# Nanobody design against a Solobacterium DUF3781 domain-containing protein

Target sequence: MNCSKYHWWGNDDDWKECIERYAKDVKEILSHNTKILKNETIEKFLLNIDNINVTSEGRIRIKESLNLNLEDVVEYCKNKISDKNCKISREGKNWICITDDIKILVNACSYMIVSAKKR

Starting nanobody, numbered sequentially along the chain like the target: QVQLVESGGGLVQAGGSLRLSCGASGTIGLILAWGWYRQASGKQRELVASIVLMRGSPYADSVKGRFTISRDNAKNTVYLQMNSLKPEDTAVYYCKAYDISPYENTWYWGQGTQVTVSS

Predicted structure:
């Protein structure tokens, strides 16, 4: 939308009207990008929780950090992330999952557990 | 709510320069547009310069070539560089901003700063 069509100068009403119309266009662009972001929402992350995995090296580090013996590291982390008290947020390419006692980072693209550490 | 505070006004001799600033504070969404207005004694308030996100920076004919509007999005601040000042530029200068958010769009005015140009 070319705001020059509305005679931006002269009085407050003309400029105000032009800017308010332009804001509708900008909000549509932002809403479209928000819909894209919603496709990577927390709900979608949780619905795909079974895709979470860990490298062989990551398994060893996480077992040591969390003092886990004979337990499935991936299943343990899934249970923690699915807990109602787990706070889930996004930082860059990682999901950040914080419970009362541990912090779990999961790559949003590969679903690989990056780290799990006691807090 | 957003608060706008102007600064940089004062007394200057004809031919001189001043730089006005307007800082926004409070709960800011996205400031889509800034405008600088002026109101000389006994006259109507007039828009002299505007800057719009992803668009141009139009000016009133009376200030073209002498005034330059700019913005610093990281500081939520707009500037007005006023060169080759004339006694006719004497006025209270106000900033105005349009803040947009998902549910609400709001116009805000500053309190004004006096610019006095002596002959």
């Amino acid at each position: 939308m070319n705001c020059s069509k509305y005679h931006w100068w002269g009085n407050d009403d003309d400029w105000k009207e032009c800017i308010e119309r332009y804001a509708k266009d900008v909000k549509e662009i932002l809403s479209h990008n928000t819909k894209i972001l919603k496709n990577e929402t927390i709900e979608k992350f949780l619905l795909n929780i079974d895709n979470i995995n860990v490298t062989s090296e990551g398994r060893i580090r996480i077992k040591e950090s969390l003092n886990l013996n004979l337990e499935d590291v991936v299943e343990y982390c899934k249970n923690k992330i699915s807990d109602k008290n787990c706070k889930i947020s996004r930082e860059g390419k990682n999901w950040i999952c914080i419970t009362d006692d541990i912090k779990i980072l999961v790559n949003a693209c590969s679903y690989m557990i990056v780290s799990a550490k006691k807090r | 709510q957003v608060q706008l505070v102007e600064s940089g006004g004062g007394l200057v001799q004809a031919g001189g320069s001043l730089r006005l600033s307007c800082g926004a504070s409070g709960t800011i969404g996205l400031i889509l547009a800034w405008g600088w207005y002026r109101q000389a004694s006994g006259k109507q308030r007039e828009l002299v310069a505007s800057i719009v996100l992803m668009r141009g920076s139009p000016y009133a004919d009376s200030v073209k070539g002498r005034f330059t509007i700019s913005r610093d999005n990281a500081k939520n601040t707009v500037y007005l560089q006023m060169n080759s000042l004339k006694p006719e530029d004497t006025a209270v200068y106000y900033c105005k901003a349009y803040d947009i958010s998902p549910y609400e769009n709001t116009w805000y005015w500053g309190q004004g700063t006096q610019v006095t140009v002596s002959s």

All structures and binding effects described here come from computation, not from experiment.

Candidate 1. The nanobody replacements L32I, P58H and P102E leave predicted binding essentially unchanged. In CDR1, I32 keeps leucine's hydrophobic contacts with target A23 and V26 but trades Y22 for I19. In CDR2, H58 adds target W9 to proline's contact with W8. CDR3 position 102 gives up a marginal touch on target K27, and binder S50 loses its hydrogen bond to target W15. Gains and losses may cancel. The starting design remains the running best.

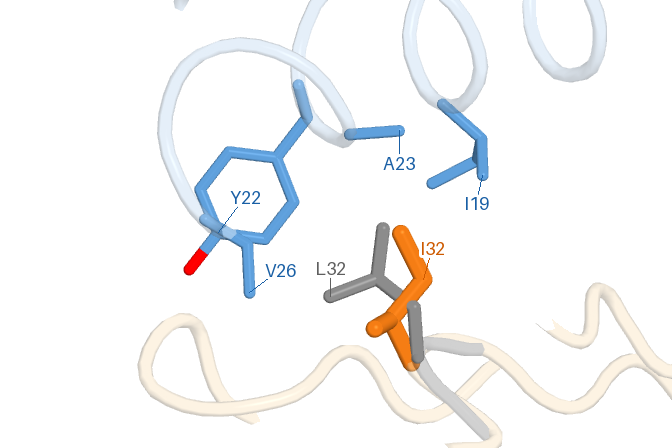
L32I beside target I19, Y22, A23 and V26, with the old side chain in gray, the new in orange and target residues in blue. Dashes in these pictures mark polar contacts in a single prediction; the discussion ignores those that don't recur across predictions.

Candidate 2. With G35H, L53I and Y59F, predicted binding is reduced. No reliable complex emerges. Binder G35 lay at the edge of target W15, L53 hydrogen-bonded to target Y22 through its backbone, and Y59 had no stable contact. Histidine may not fit where glycine sat, though any of the replacements could be responsible.

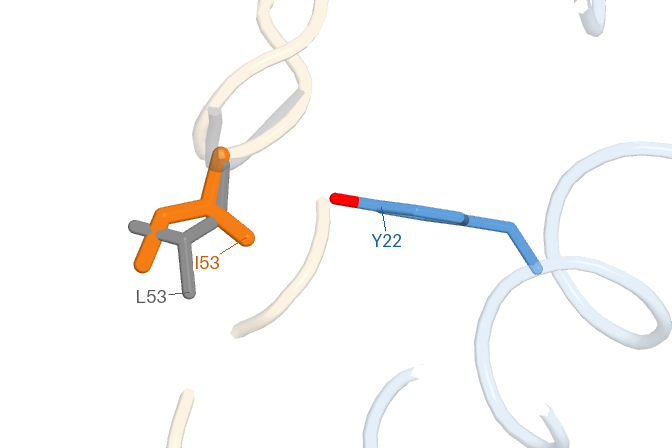
L53I overlaid on the earlier pose beside target Y22.

Candidate 3. G35I with Y98L reduces predicted binding. The binding mode becomes uncertain. Binder Y98, in CDR3, rested against target I19, E20 and A23, a helical surface that leucine may cover less well, while isoleucine adds bulk near target W15.

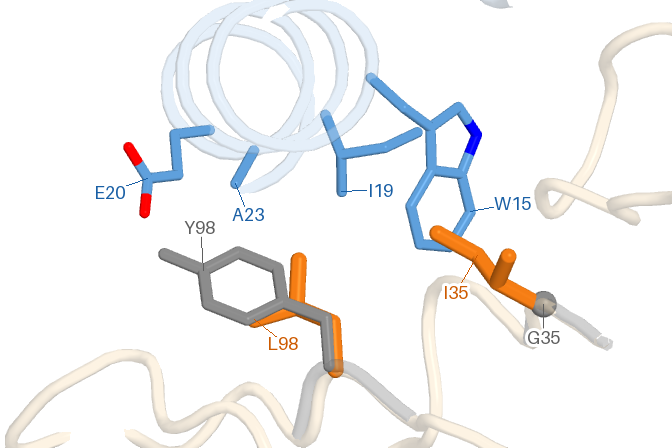
Y98L and G35I overlaid on the earlier pose near target W15, I19, E20 and A23.

Candidate 4. After W34Y, S57A and P58G, predicted binding is about the same. Binder position 34 only grazes target W15 with either ring, and position 57 has no lasting contact. G58 gives up proline's contact with target W8, and binder Y37 loses its packing against target W15, apparently at little net cost. The running best stays.

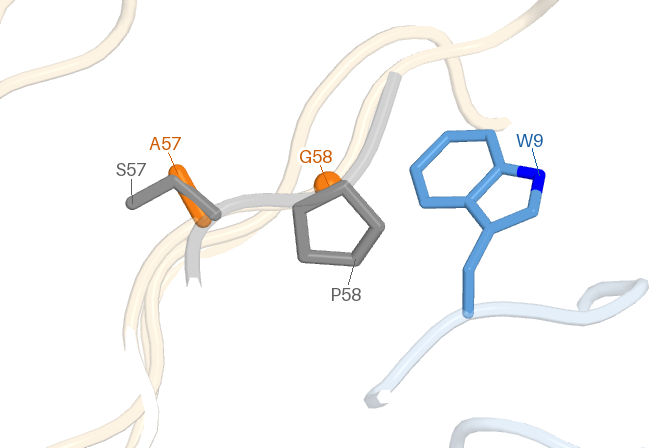
P58G and S57A near target W9, with the old binder overlaid on the new pose.

Candidate 5. Combining G35Y, L53F and Y98Q gives reduced predicted binding. No dependable pose is found. Glutamine removes the binder ring that covered target I19 and A23, and phenylalanine enlarges the residue beside target Y22. Like candidates 2 and 3, this one also puts a side chain at binder position 35, which suggests, without proving, that space there is tight.

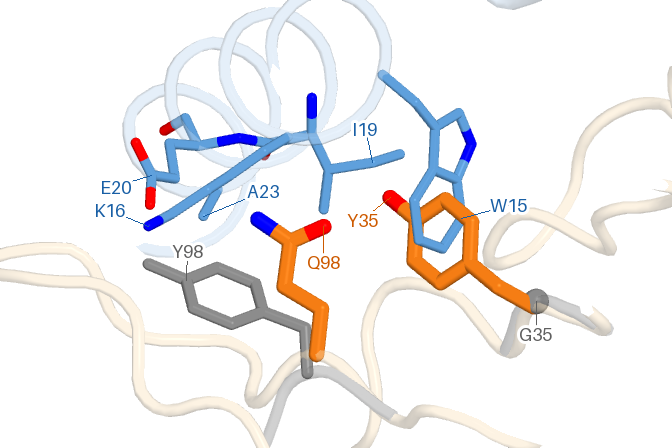
Y98Q and G35Y overlaid on the earlier pose near target W15, K16, I19, E20 and A23.

Candidate 6. W34Y, P58H and N105K improve predicted binding. Binder Y34 still only grazes target W15, and H58 meets target S4 instead of W8. Binder positions 105 and 101 lose their hydrogen bonds to target K27, and Y98 leaves target E20. In exchange, the backbone of binder M54 hydrogen-bonds to target D50, binder R55 bonds to target N79, and binder I100 reaches target A23. The benefit may come from this firmer CDR2 attachment, but no single replacement can be credited. All three enter the running best.

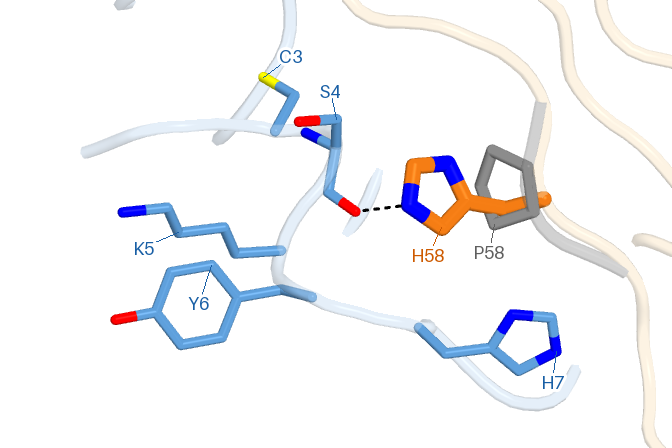
P58H beside target C3, S4, K5, Y6 and H7.

Candidate 7. L30F, Y34I and G35R sharply reduce predicted binding. The complex is no longer modelled reliably. Binder L30 lay against target E43 and L47, where a rigid ring may fit poorly. Isoleucine removes the aromatic ring at binder position 34, and arginine brings length and charge to the glycine site near target W15.

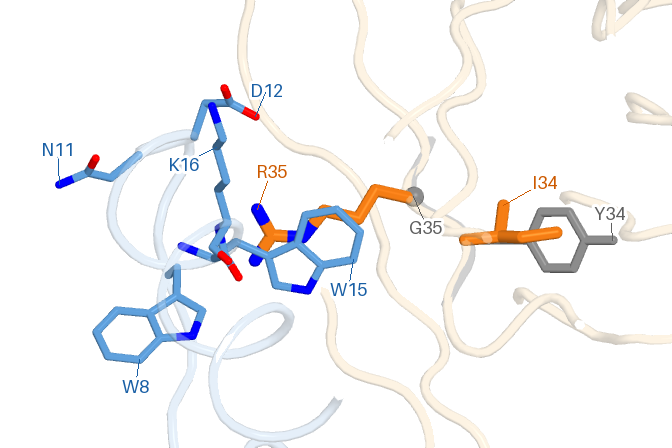
G35R and Y34I overlaid on the earlier pose near target W8, D12, W15 and K16.

Candidate 8. When L32F, A33Q and I100P are made together, predicted binding is greatly reduced. No clear pose remains. All three alter hydrophobic contacts: binder L32 with target Y22, A23 and V26, A33 with target W15 and I19, and I100 with target A23, V26 and K27. The larger CDR1 side chains may crowd this surface, and proline may distort CDR3.

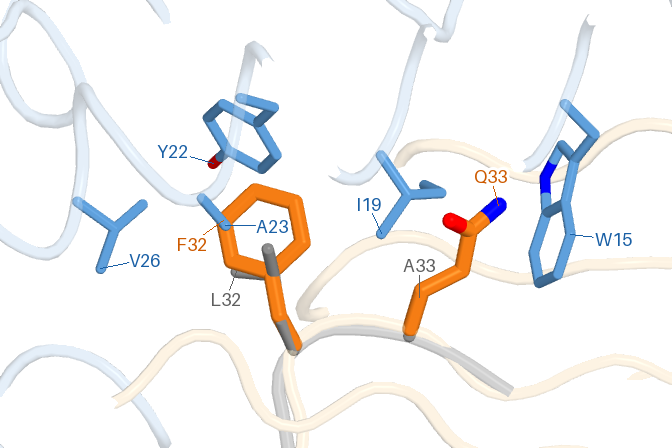
L32F and A33Q overlaid on the earlier pose near target W15, I19, Y22, A23 and V26.

Candidate 9. Y34F and R55G bring a large reduction in predicted binding. The nanobody's placement becomes uncertain. Binder R55 lay against target Y22 and hydrogen-bonded to N79 and S82, none of which glycine's missing side chain can do. That seems a likelier cause than losing a hydroxyl at position 34.

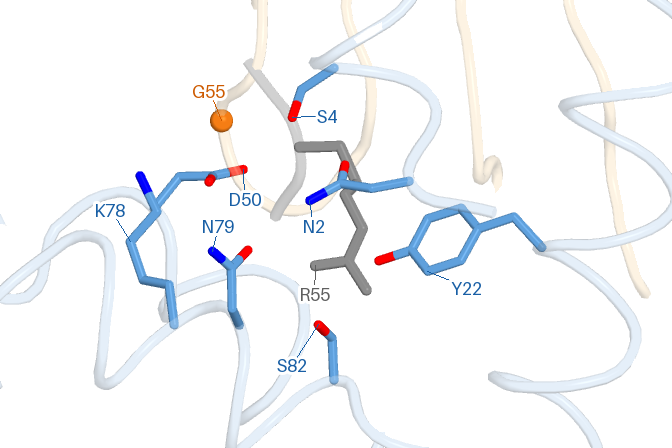
R55G overlaid on the earlier pose near target Y22, D50, N79 and S82.

Candidate 10. With Y34N and Y59L, predicted binding is strongly reduced. No trustworthy complex forms in the model. Binder Y34 hardly met the target and Y59 had no stable contact, so the contacts do not explain the result. These rings may support the nanobody's own structure.

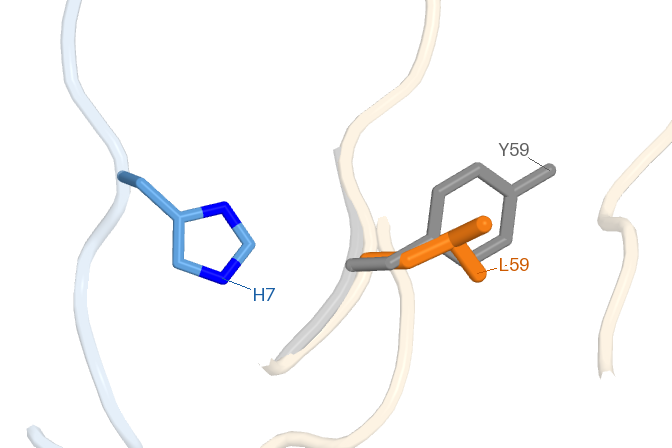
Y59L overlaid on the earlier pose near target H7.

Candidate 11. The replacements G29N, Y34T and Y98D greatly reduce predicted binding. The pose is left unresolved. Binder G29 and Y34 made only glancing contacts, but Y98 covered target I19 and A23. Aspartate would put a negative charge on that nonpolar patch, close to target E20, a plausible penalty.

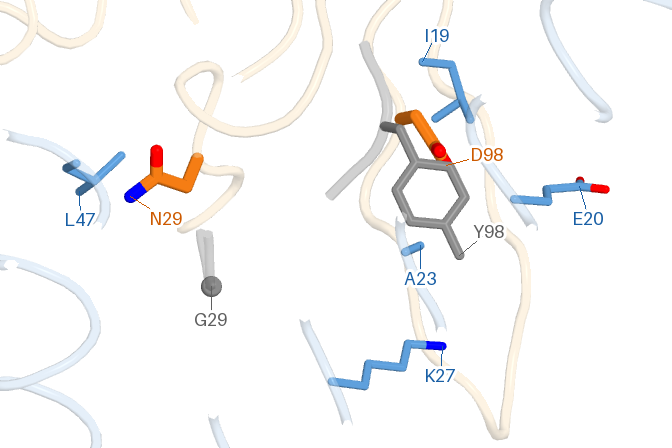
Y98D and G29N overlaid on the earlier pose near target I19, E20, A23, K27 and L47.

Candidate 12. For L32M with R55Q, predicted binding is much reduced. There is no convincing pose. Methionine keeps binder position 32 hydrophobic but changes its shape against target Y22, A23 and V26. Glutamine can hydrogen-bond, yet may be too short to reach target N79 and S82 as arginine did.

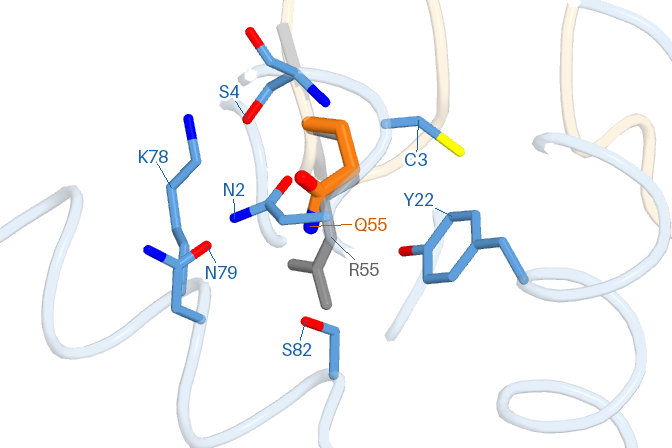
R55Q overlaid on the earlier pose near target Y22, K78, N79 and S82.

Candidate 13. G29K, S101G and Y103E give improved predicted binding. Where binder G29 only brushed target E43, lysine lies along it and forms a salt bridge. CDR3 positions 101 and 103 have no stable target contact before or after. The charge pair is the visible gain, although its effect is not isolated. This candidate becomes the running best.

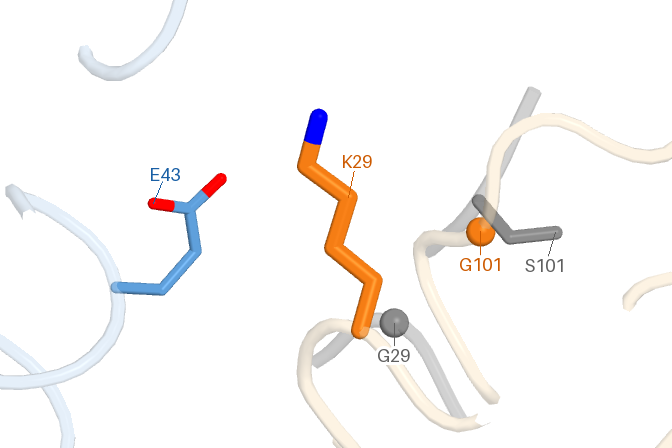
G29K and S101G, with target E43.

Candidate 14. With M54L and H58N, predicted binding is sharply reduced. Binder L54 retains target I49 and S82 but loses methionine's contact with L46 and the backbone hydrogen bond to D50. Binder H58 touched target K5 and W8 in the running best and bonded to the K5 backbone, whereas N58 touches W8 and W9. Branched leucine may fit less deeply than flexible methionine, though either replacement could contribute.

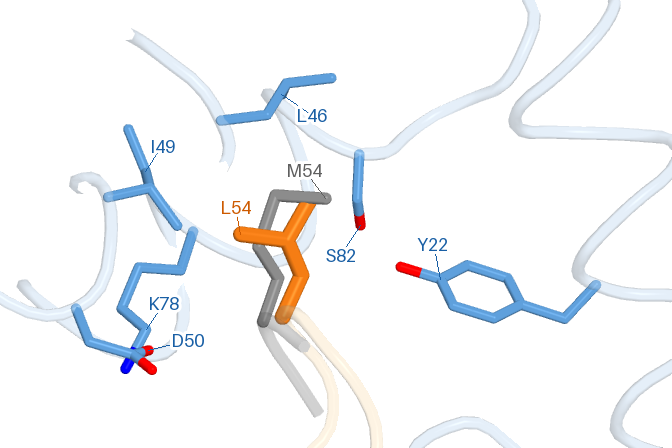
M54L among target Y22, L46, I49, D50, K78 and S82.

Candidate 15. L32G, A33S and K96R reduce predicted binding by a wide margin. No reliable arrangement is found. Glycine strips away the binder's packing against target Y22, A23 and V26, and serine adds polarity beside target W15 and I19. Arginine keeps the charge of CDR3 K96 but may not reproduce its salt bridge with target D12.

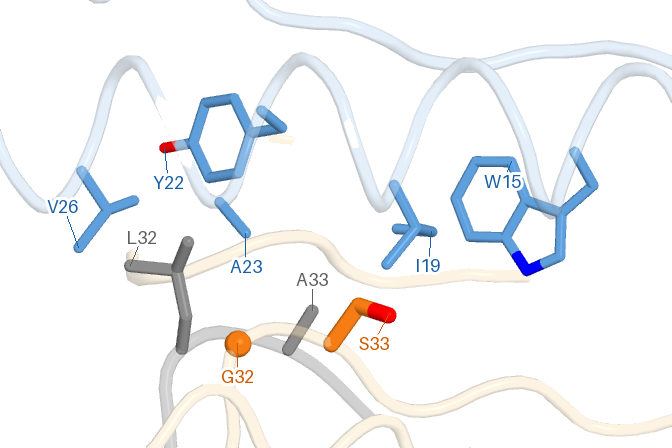
L32G and A33S near target W15, I19, Y22, A23 and V26.

Candidate 16. Following L30N, S50M and R55S, predicted binding is heavily reduced. The pose is again uncertain. Asparagine makes the binder's contact with target L47 polar, methionine may crowd target W15, and serine probably cannot span the distance to target N79 and S82.

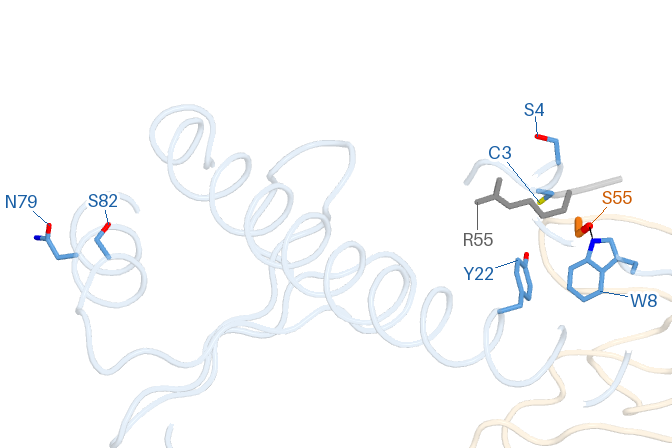
R55S near target W8, Y22, N79 and S82.

Candidate 17. Pairing L32I with S50G improves predicted binding. Binder I32 keeps target Y22 and V26 but drops A23. Binder S50 pressed against target W15, while G50 only skims W9 and W15. Lost contacts do not readily explain a gain, but glycine may leave the tryptophans more room. L32I also appeared in the neutral candidate 1, which hints at S50G, though the background differs. Both are carried into the running best.

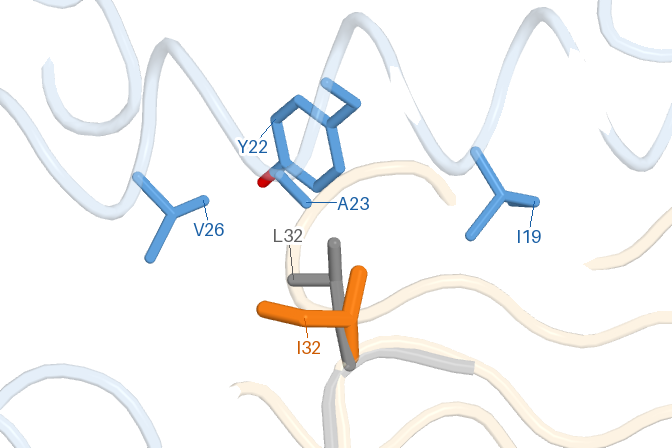
L32I beside target I19, Y22, A23 and V26.

Candidate 18. A33M and L53H leave predicted binding greatly reduced. The nanobody shifts on the target. Binder M33 still meets target W15 and I19. H53 keeps the backbone hydrogen bond to target Y22 and adds a bond to the S110 backbone, but loses leucine's packing on target L47 and D50. Binder L30 moves from target E43 and L47 to M112, binder I28 bonds to target S56, and binder L47 leaves target W9. The new contacts appear not to compensate for the displacement.

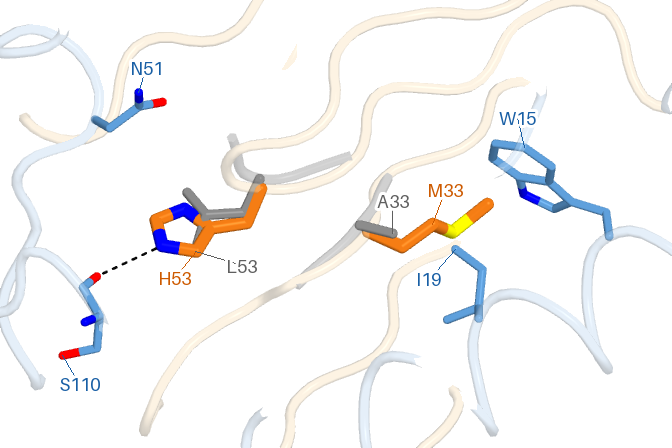
L53H and A33M near target W15, I19, N51 and S110, with the old binder overlaid on the new pose.

The overall best is candidate 17, with a confidently modelled interface and predicted binding much improved over the start. It carries G29K, L32I, W34Y, S50G, P58H, S101G, Y103E and N105K.

Final sequence: QVQLVESGGGLVQAGGSLRLSCGASGTIKLIIAYGWYRQASGKQRELVAGIVLMRGSHYADSVKGRFTISRDNAKNTVYLQMNSLKPEDTAVYYCKAYDIGPEEKTWYWGQGTQVTVSS

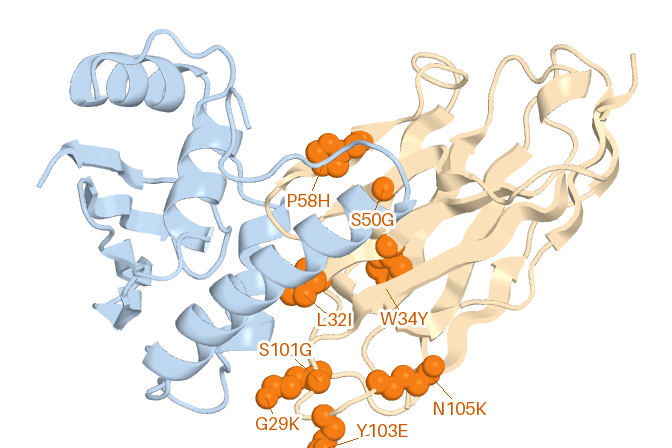
The final complex, with the target pale blue, the binder pale orange and side chains that differ from the start as orange spheres.

The predictions favor hydrophobic cover of the target helix running through W15, I19, Y22, A23 and V26. The binder supplies it with a small A33, aliphatic I32, V52 and I100, and aromatic Y98 and W107. Binder L47 and H58 meet the target's W8 and W9 loop.

A second patch, around target L46, L47, I49 and D50, takes binder L30, L53 and the flexible M54. Polar partners complete the modelled interface: binder K96 and Y37 for target D12, W107 for target E20, framework R71 and N73 for target D50, and the long R55 for target N79 and S82. Lysine suits binder position 29 beside target E43, although its salt bridge is absent from the final model.

Near target W15, the predictions favor glycine at binder positions 35 and 50, with tyrosine or tryptophan at 34. They argue against enlarging A33, shortening R55, removing the Y98 ring or disturbing L53 and M54. Because every candidate combines replacements, these preferences remain inferences from recurring patterns and modelled contacts.